The starting design is a nanobody lying along a helical face of 7,8-dihydroneopterin aldolase from Lactobacillaceae. All structures and binding effects here come from computation, not measurement.

Target: MKIKLNDMQFHSYIGFYPAEREVGQDITVNLTLTLPDRPLETYLSDDLTQTVNYGDVYDLVTAMATAKNEIKLIETLAAQMIQAIHQQFPNEIEQINVRIKKHNLPINGILDSAEIELVG

Starting nanobody: QVQLQESGGGLVQAGGSLRLSCAASGSTISDYIMGWYRQAPGKQRELVAVIARSGTYIADSVKGRFTISRDNAKNTVYLQMDSLRPEDTAVYYCNAISRGTRGEQYWGQGTQVTVSS

The predicted pose of the binder on its target:
């Protein structure tokens, strides 16, 4: 079973340059949680304890994305999100796919965004 | 707009314990993602703990020693700090984050924790 949190938008203080980190920027986070396969019957009980609470996941992602801890790379932020979610839900999630889009790019080019994808 | 006031800091011997409190006013803490940060002199601000809707995150540097909790009736978040070490010496800040696209943040003034050897 997969749980997807799509197009979560945050004002993040991440960036390689100090001025970038001071002002902050908008990022978009997409998250896919792959849970162990279970019989369809598992979900017929209407029991919240049989799944991962995506509200708690959203709160963790929010805290990591908006942290003012001078992180430079979106790869590092993605790794921190994966680590925090596994700590919250030990042995409940087989795989976490995190995609982070950065819309404001300090490069001489014309594009909508750069995105990283990290799996863990 | 939520206002946050930390208390419970002070001087403590290594191996000792402190409990920090973060009293909130102007809004209900259940409407926010609550957390604790710390900043030692000359160091970057470090995320210490987060309390989500029904769960918690504790930074690896303090896992097994620190616990975050809340009391909704008292509108207060706590950081229980056990087995304190000199490297835990810092100003500790309470933080509240709105659930929204901007993640607007509110900060307390901080409380000093000093751990002597």
């Amino acid at each position: 079973m997969k749980i997807k949190l799509n197009d979560m938008q945050f004002h993040s203080y991440i960036g390689f340059y100090p001025a970038e980190r001071e002002v902050g920027q908008d990022i978009t986070v997409n998250l896919t949680l792959t849970l162990p396969d279970r019989p369809l019957e598992t979900y017929l009980s209407d029991d919240l304890t049989q799944t991962v609470n995506y509200g708690d996941v959203y709160d963790l992602v929010t805290a990591m994305a908006t942290a003012k801890n001078e992180i430079k790379l979106i790869e590092t932020l993605a790794a921190q999100m994966i680590q925090a979610i596994h700590q919250q839900f030990p042995n409940e999630i087989e795989q976490i796919n995190v995609r982070i889009k950065k819309h404001n790019l300090p490069i001489n080019g014309i594009l909508d965004s750069a995105e990283i994808e990290l799996v863990g | 707009q939520v206002q946050l006031q930390e208390s419970g800091g002070g001087l403590v011997q290594a191996g000792g314990s402190l409990r920090l409190s973060c009293a909130a006013s102007g809004s209900t803490i259940s409407d926010y993602i609550m957390g604790w940060y710390r900043q030692a002199p000359g160091k970057q601000r470090e995320l210490v703990a987060v309390i989500a809707r029904s769960g918690t995150y504790i930074a690896d540097s303090v896992k097994g020693r620190f616990t975050i909790s809340r009391d909704n009736a008292k509108n207060t978040v706590y950081l229980q700090m056990d087995s304190l070490r000199p490297e835990d010496t810092a100003v500790y800040y309470c933080n509240a984050i709105s659930r929204g696209t901007r993640g607007e943040q509110y900060w307390g003034q901080g409380t000093q924790v000093t751990v002597s050897s």

Numbering runs sequentially along each chain, not by an antibody scheme. In CDR2, Arg53 forms a salt bridge with target Asp59, Ser54 hydrogen-bonds to target Asp56, and Tyr57 rests on a largely nonpolar patch of target Leu60, Met64, Ala84 and Gln87. From CDR3, Arg99 also pairs with target Asp59. The binder's Ile33, Val50 and Ile97 cover the helix around target Thr62 and Ala63, and framework residues extend the footprint. This design is the first reference.

In trial 1, Arg53His with Tyr57Phe decreases the binder's predicted affinity. Phe57 keeps the tyrosine's packing partners, but His53 loses the salt bridge to target Asp59 and the hold on target Gly55. The shorter, mostly neutral histidine is the likelier cause.

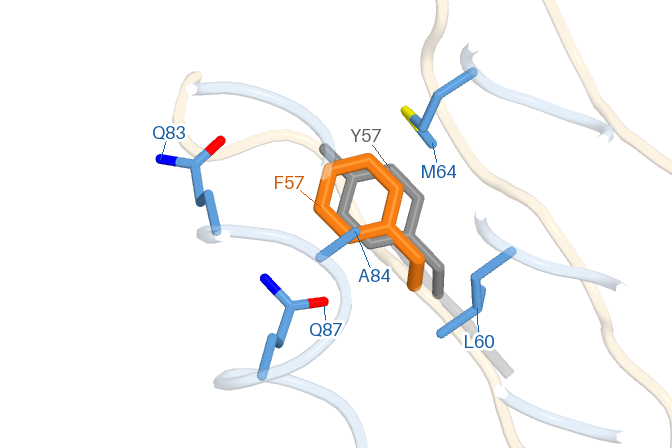
Tyr57Phe beside target Leu60, Met64, Ala84 and Gln87, with the old side chain gray, the new one orange and target residues blue. In every panel, a dashed line is a polar contact in that particular model; the description keeps to bonds found in a majority of the models.

With trial 2's Ser54Asp, Tyr57Leu and Gly103Glu, modelled binding suffers badly. No reliable pose emerges, so any explanation is inference: Asp54 would put a negative charge against target Asp56, and leucine would cover less of the nonpolar patch than a ring does.

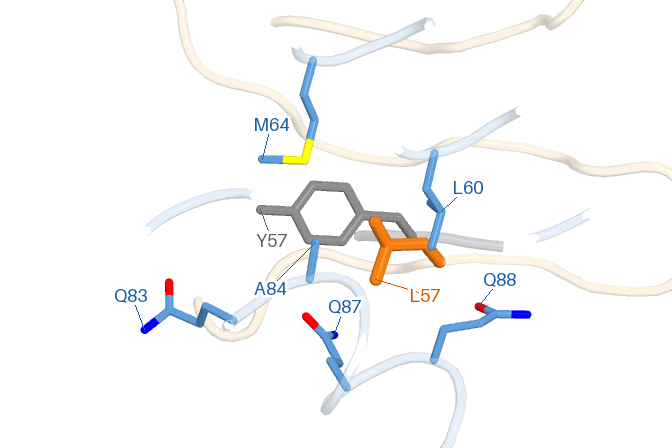
Tyr57Leu with target Leu60, Met64, Ala84 and Gln87.

For Arg53Lys, Gly55Ser and Thr101Asp, in trial 3, predicted affinity reads about flat. Lys53 lacks the salt bridge to target Asp59, while Ser55 adds hydrogen bonds to target Asp56 and Gln88, which may compensate. Asp101 finds no steady partner, and the reference stays.

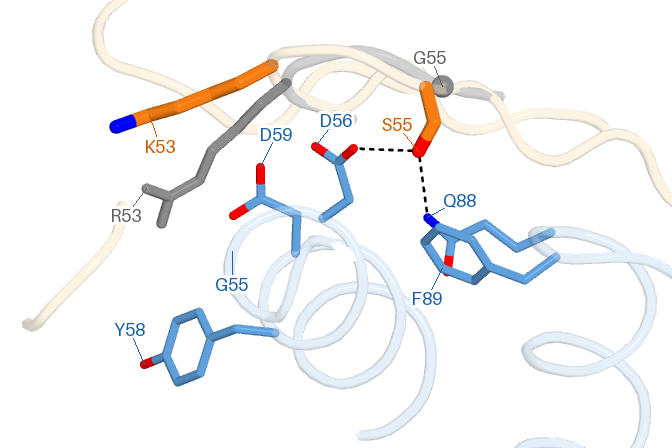
Arg53Lys and Gly55Ser with target Gly55, Asp56, Asp59 and Gln88.

It would seem that Thr56Asn with Arg99Lys, trial 4, leaves computed affinity much lower. The complex cannot be placed with confidence. Thr56 only grazes target Gln88 in the reference, whereas Arg99 engages target Tyr58 and Asp59, so perhaps lysine's charge cannot replace arginine's reach and flat guanidinium group.

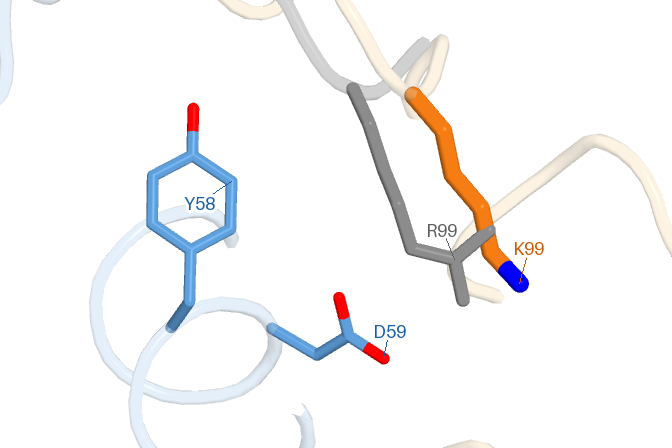
Arg99Lys with target Tyr58 and Asp59.

Trial 5 sets Ser54His, Tyr57Thr and Gly100Val against the reference, and predicted binding is far inferior. There is no trustworthy pose to inspect. A small threonine probably leaves the nonpolar patch uncovered, and histidine may fit poorly where serine bonds to target Asp56.

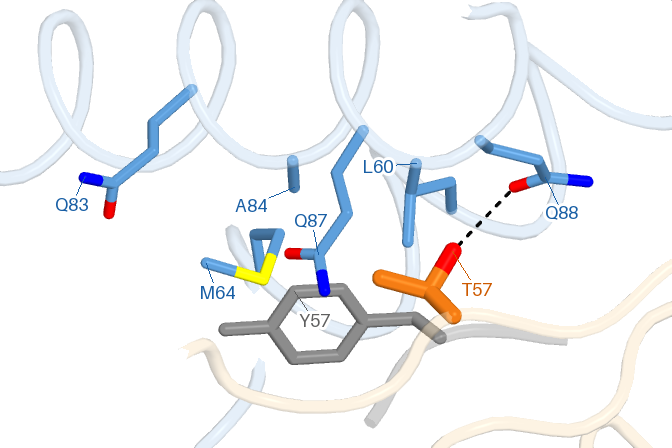
Tyr57Thr with target Leu60, Met64, Ala84 and Gln87.

In trial 6, Tyr57Trp, Ile58Leu and Thr101Gly increase the binder's predicted affinity. Trp57 meets the same target residues as the tyrosine, plausibly covering them better with its larger ring. Leu58 keeps the backbone hydrogen bond to target Gln87, Gly101 brushes target Gln9, and framework Tyr37 gains a bond to the backbone of target Lys68. No single change can take the credit, and all three enter the new reference.

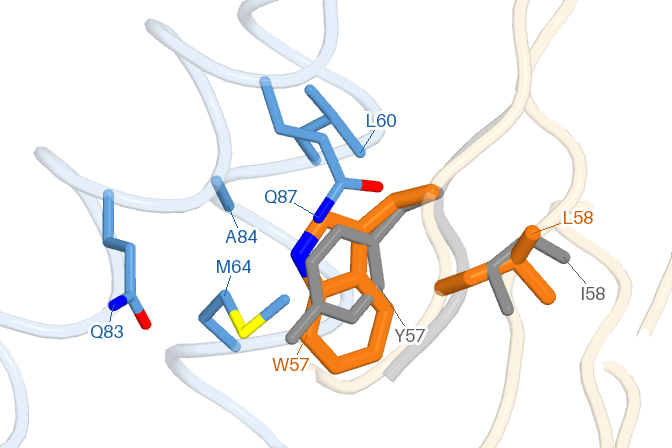
Tyr57Trp and Ile58Leu with target Leu60, Met64, Ala84 and Gln87.

As for Ile33Arg, Arg99Asn and Arg102Gln, in trial 7, modelled binding suffers heavily, with no dependable pose. Asn99 cannot form the salt bridge to target Asp59, and Arg33 puts a long, charged chain where isoleucine fits against target Asp59 and Thr62. Arg102's contact with target His11 may go too.

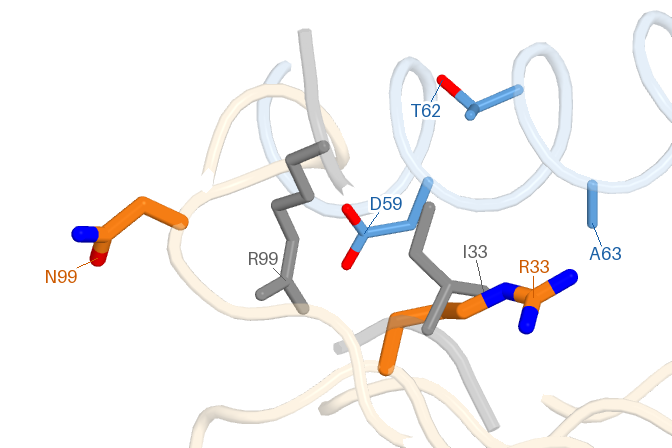
Ile33Arg and Arg99Asn with target Asp59, Thr62 and Ala63.

Trial 8 brings Ser54Thr, Leu58Pro and Gly100Ala, and predicted affinity is sharply down. Thr54 keeps its bonds to target Asp56, but Pro58 loses the backbone bond to target Gln87, and framework contacts with target Met64 and Lys68 disappear. Proline, rigid and lacking an amide hydrogen, is the natural suspect. New contacts from binder Arg102 to target Gln9 and Phe10 apparently cannot compensate.

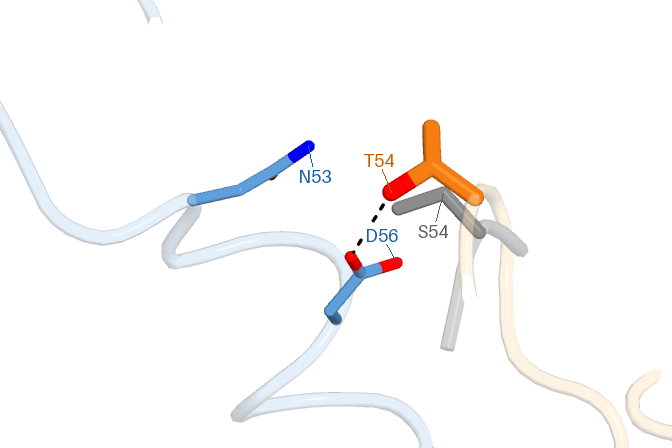
Ser54Thr with target Asn53 and Asp56.

Arg53Asn with Ile97Tyr, in trial 9, appears to leave computed affinity far lower. Asn53 hardly reaches target Asp56 and Asp59, so the salt bridge goes, and neighbouring Ser54 loses its backbone bond. Tyr97 lies against target Thr62 and Thr66 instead of Ala63, perhaps too bulky for the isoleucine's place.

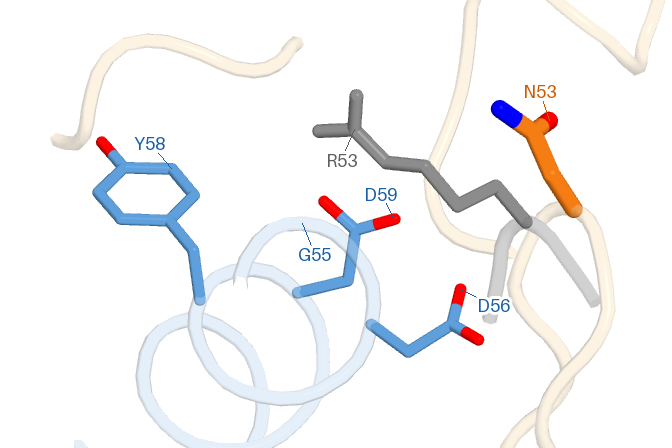
Arg53Asn with target Gly55, Asp56, Tyr58 and Asp59.

Trial 10 compares Ala52Gly plus Gly100Arg with the reference, and predicted binding is superior. The local contacts do not explain it: Gly52 gives up packing against target Asp56 and Asp59, and Arg100 has no steady partner. Binder Arg102 does gain contacts with target Gln9 and Phe10, as it does in trial 8, so replacing Gly100 may reshape CDR3. Both changes are carried forward.

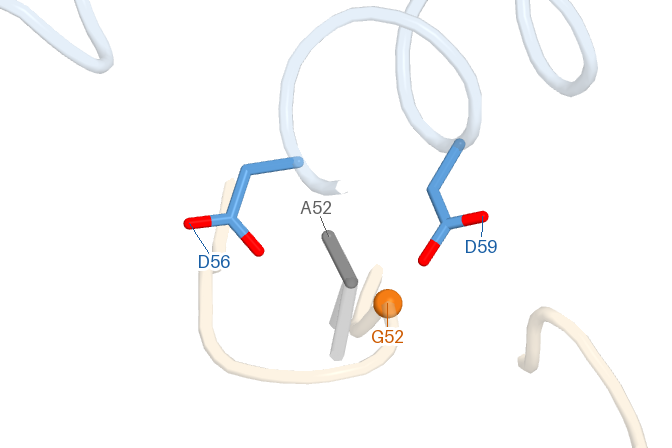
Ala52Gly with target Asp56 and Asp59.

In trial 11, Arg53Lys, Ser54Gly and Gly55Ser do not appreciably alter predicted affinity. Lysine again drops the salt bridge to target Asp59. Gly54 bonds through its backbone to target Asp56 and Gln88, and Ser55 settles against those residues and target Leu60. Gains and losses seem to cancel, and the reference holds.

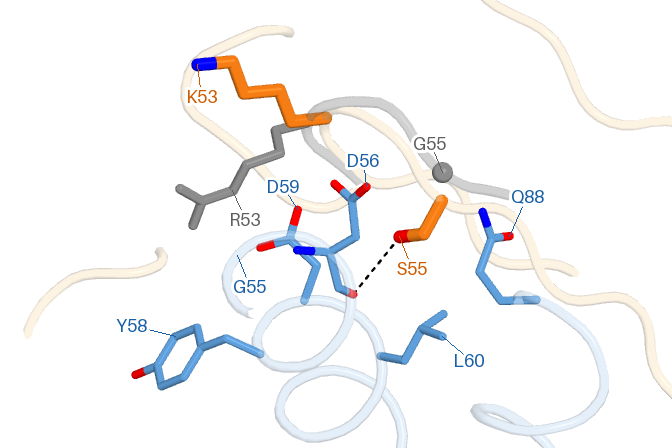
Arg53Lys and Gly55Ser with target Asp56, Asp59, Leu60 and Gln88.

With Arg53Gly and Gly55Asp, trial 12, modelled binding suffers greatly. No convincing pose results. The pair removes a positive partner for target Asp59 and adds a carboxylate near target Asp56, which plausibly turns attraction into repulsion.

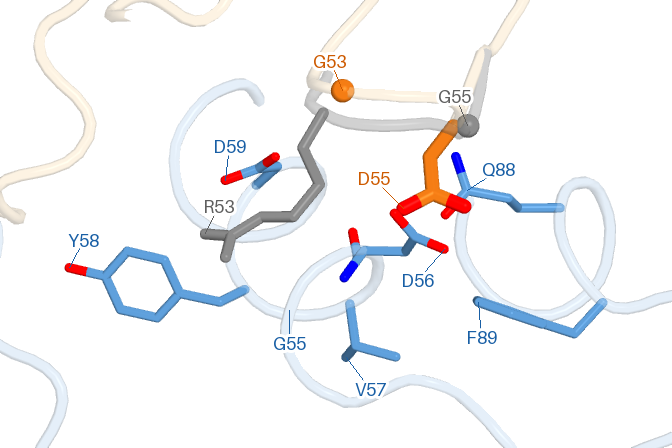
Arg53Gly and Gly55Asp laid onto the earlier design's pose, with target Gly55, Asp56, Asp59 and Gln88.

For trial 13's Ile33Asn, Arg53Ser and Ile97His, predicted affinity is steeply down. Asn33 and Ser53 hydrogen-bond to target Asp59, and His97 to target Thr66, but Arg53's salt bridge and the isoleucines' packing against target Thr62 and Ala63 are gone. Polar groups must shed water to make such bonds, which may make this a poor exchange.

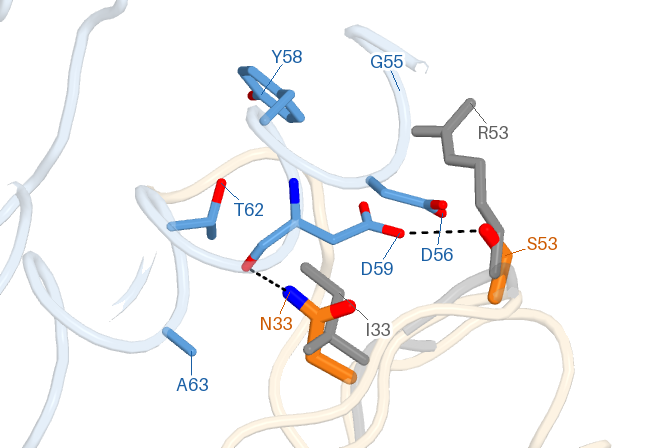
Arg53Ser and Ile33Asn with target Gly55, Asp59, Thr62 and Ala63.

It would seem that Ile29Val, Leu58Tyr and Arg102Pro, trial 14, leave computed affinity about where it is. Val29 has no steady target contact, and binder Tyr58 keeps the backbone bond to target Gln87. Pro102 retains only a backbone bond to target His11, giving up target Gln9, Phe10 and a salt bridge with Asp26. Those contacts may be worth less than they look. The reference is unchanged.

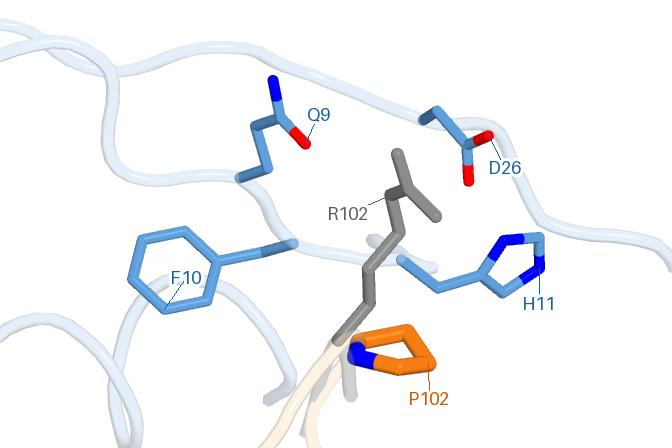
Arg102Pro with target Gln9, Phe10, His11 and Asp26.

Trial 15 sets Leu58Tyr, Ser98Asp and Arg102Pro against the reference, and predicted binding is essentially indistinguishable. Binder Tyr58 again holds target Gln87, Asp98 makes no lasting contact, and Pro102 merely skims target His11. This strengthens the inference that Arg102's side chain is dispensable. None of these changes is kept.

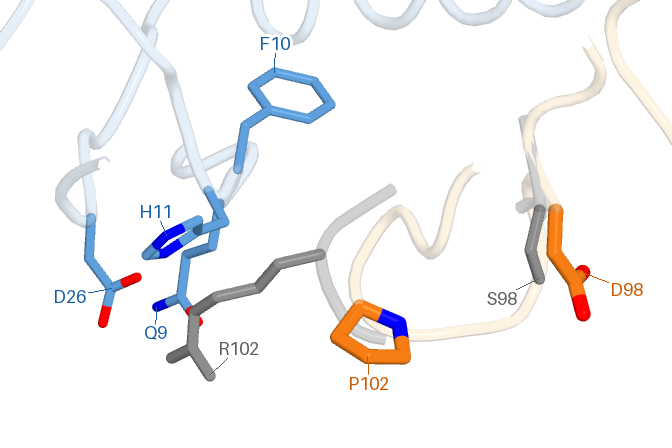
Arg102Pro and Ser98Asp with target Gln9, Phe10, His11 and Asp26.

In trial 16, Gly52Asp, Ile97Pro and Arg102Gly greatly decrease predicted affinity, and the pose becomes uncertain. Since losing Arg102 is tolerated elsewhere, suspicion falls on Asp52, which would face target Asp59, and on Pro97, which could distort the base of CDR3 where isoleucine meets target Ala63.

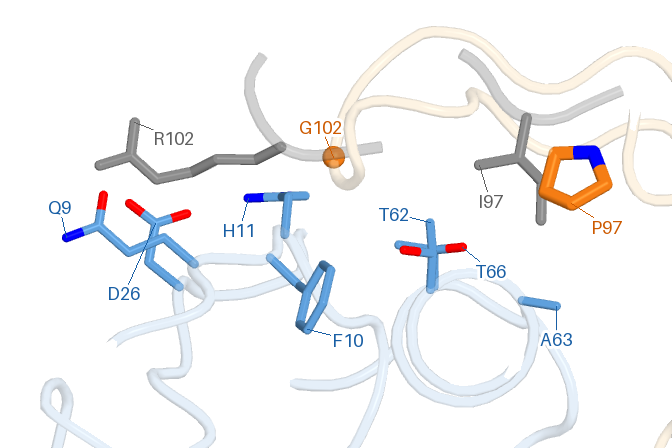
Arg102Gly and Ile97Pro with target Gln9, His11, Asp26, Ala63 and Thr66.

The best design overall is that of trial 10, carrying Ala52Gly, Tyr57Trp, Ile58Leu, Gly100Arg and Thr101Gly. It is predicted to bind far better than the start, and its interface is modelled with confidence.

Final nanobody: QVQLQESGGGLVQAGGSLRLSCAASGSTISDYIMGWYRQAPGKQRELVAVIGRSGTWLADSVKGRFTISRDNAKNTVYLQMDSLRPEDTAVYYCNAISRRGRGEQYWGQGTQVTVSS

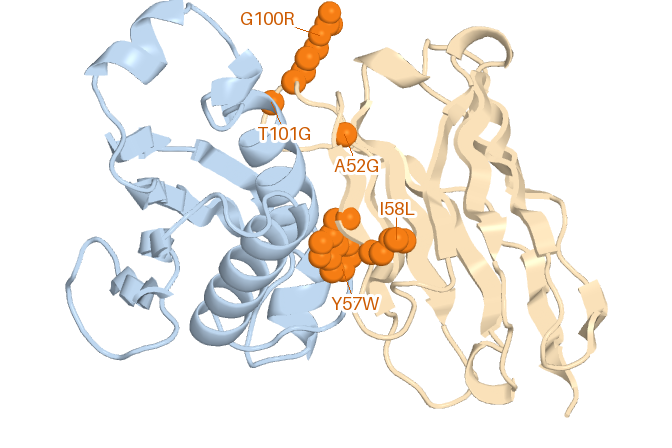
The whole final complex, with the target pale blue, the binder pale orange and side chains that differ from the start as orange spheres.

The predictions favor a binder that answers target Asp56 and Asp59 with positive charge and hydrogen-bond donors: arginine at 53 and 99, and a small residue such as serine at 54. Lysine at 53 is tolerated, though only seen alongside Ser55. They also favor a large aromatic at 57, with tryptophan in the best design, over target Leu60, Met64 and Ala84, and compact hydrophobic side chains at 33 and 97. Binder position 58 accepts several side chains provided its backbone still bonds to target Gln87, while 102 seems permissive despite its extensive contacts.

Because the changes always come in groups, these preferences remain inferences. On that footing, the predictions argue against acidic residues at binder positions 52, 54 and 55, neutral replacements for Arg53, smaller nonaromatic residues at 57, polar substitutes for Ile33 and Ile97, and proline at 58 or 97.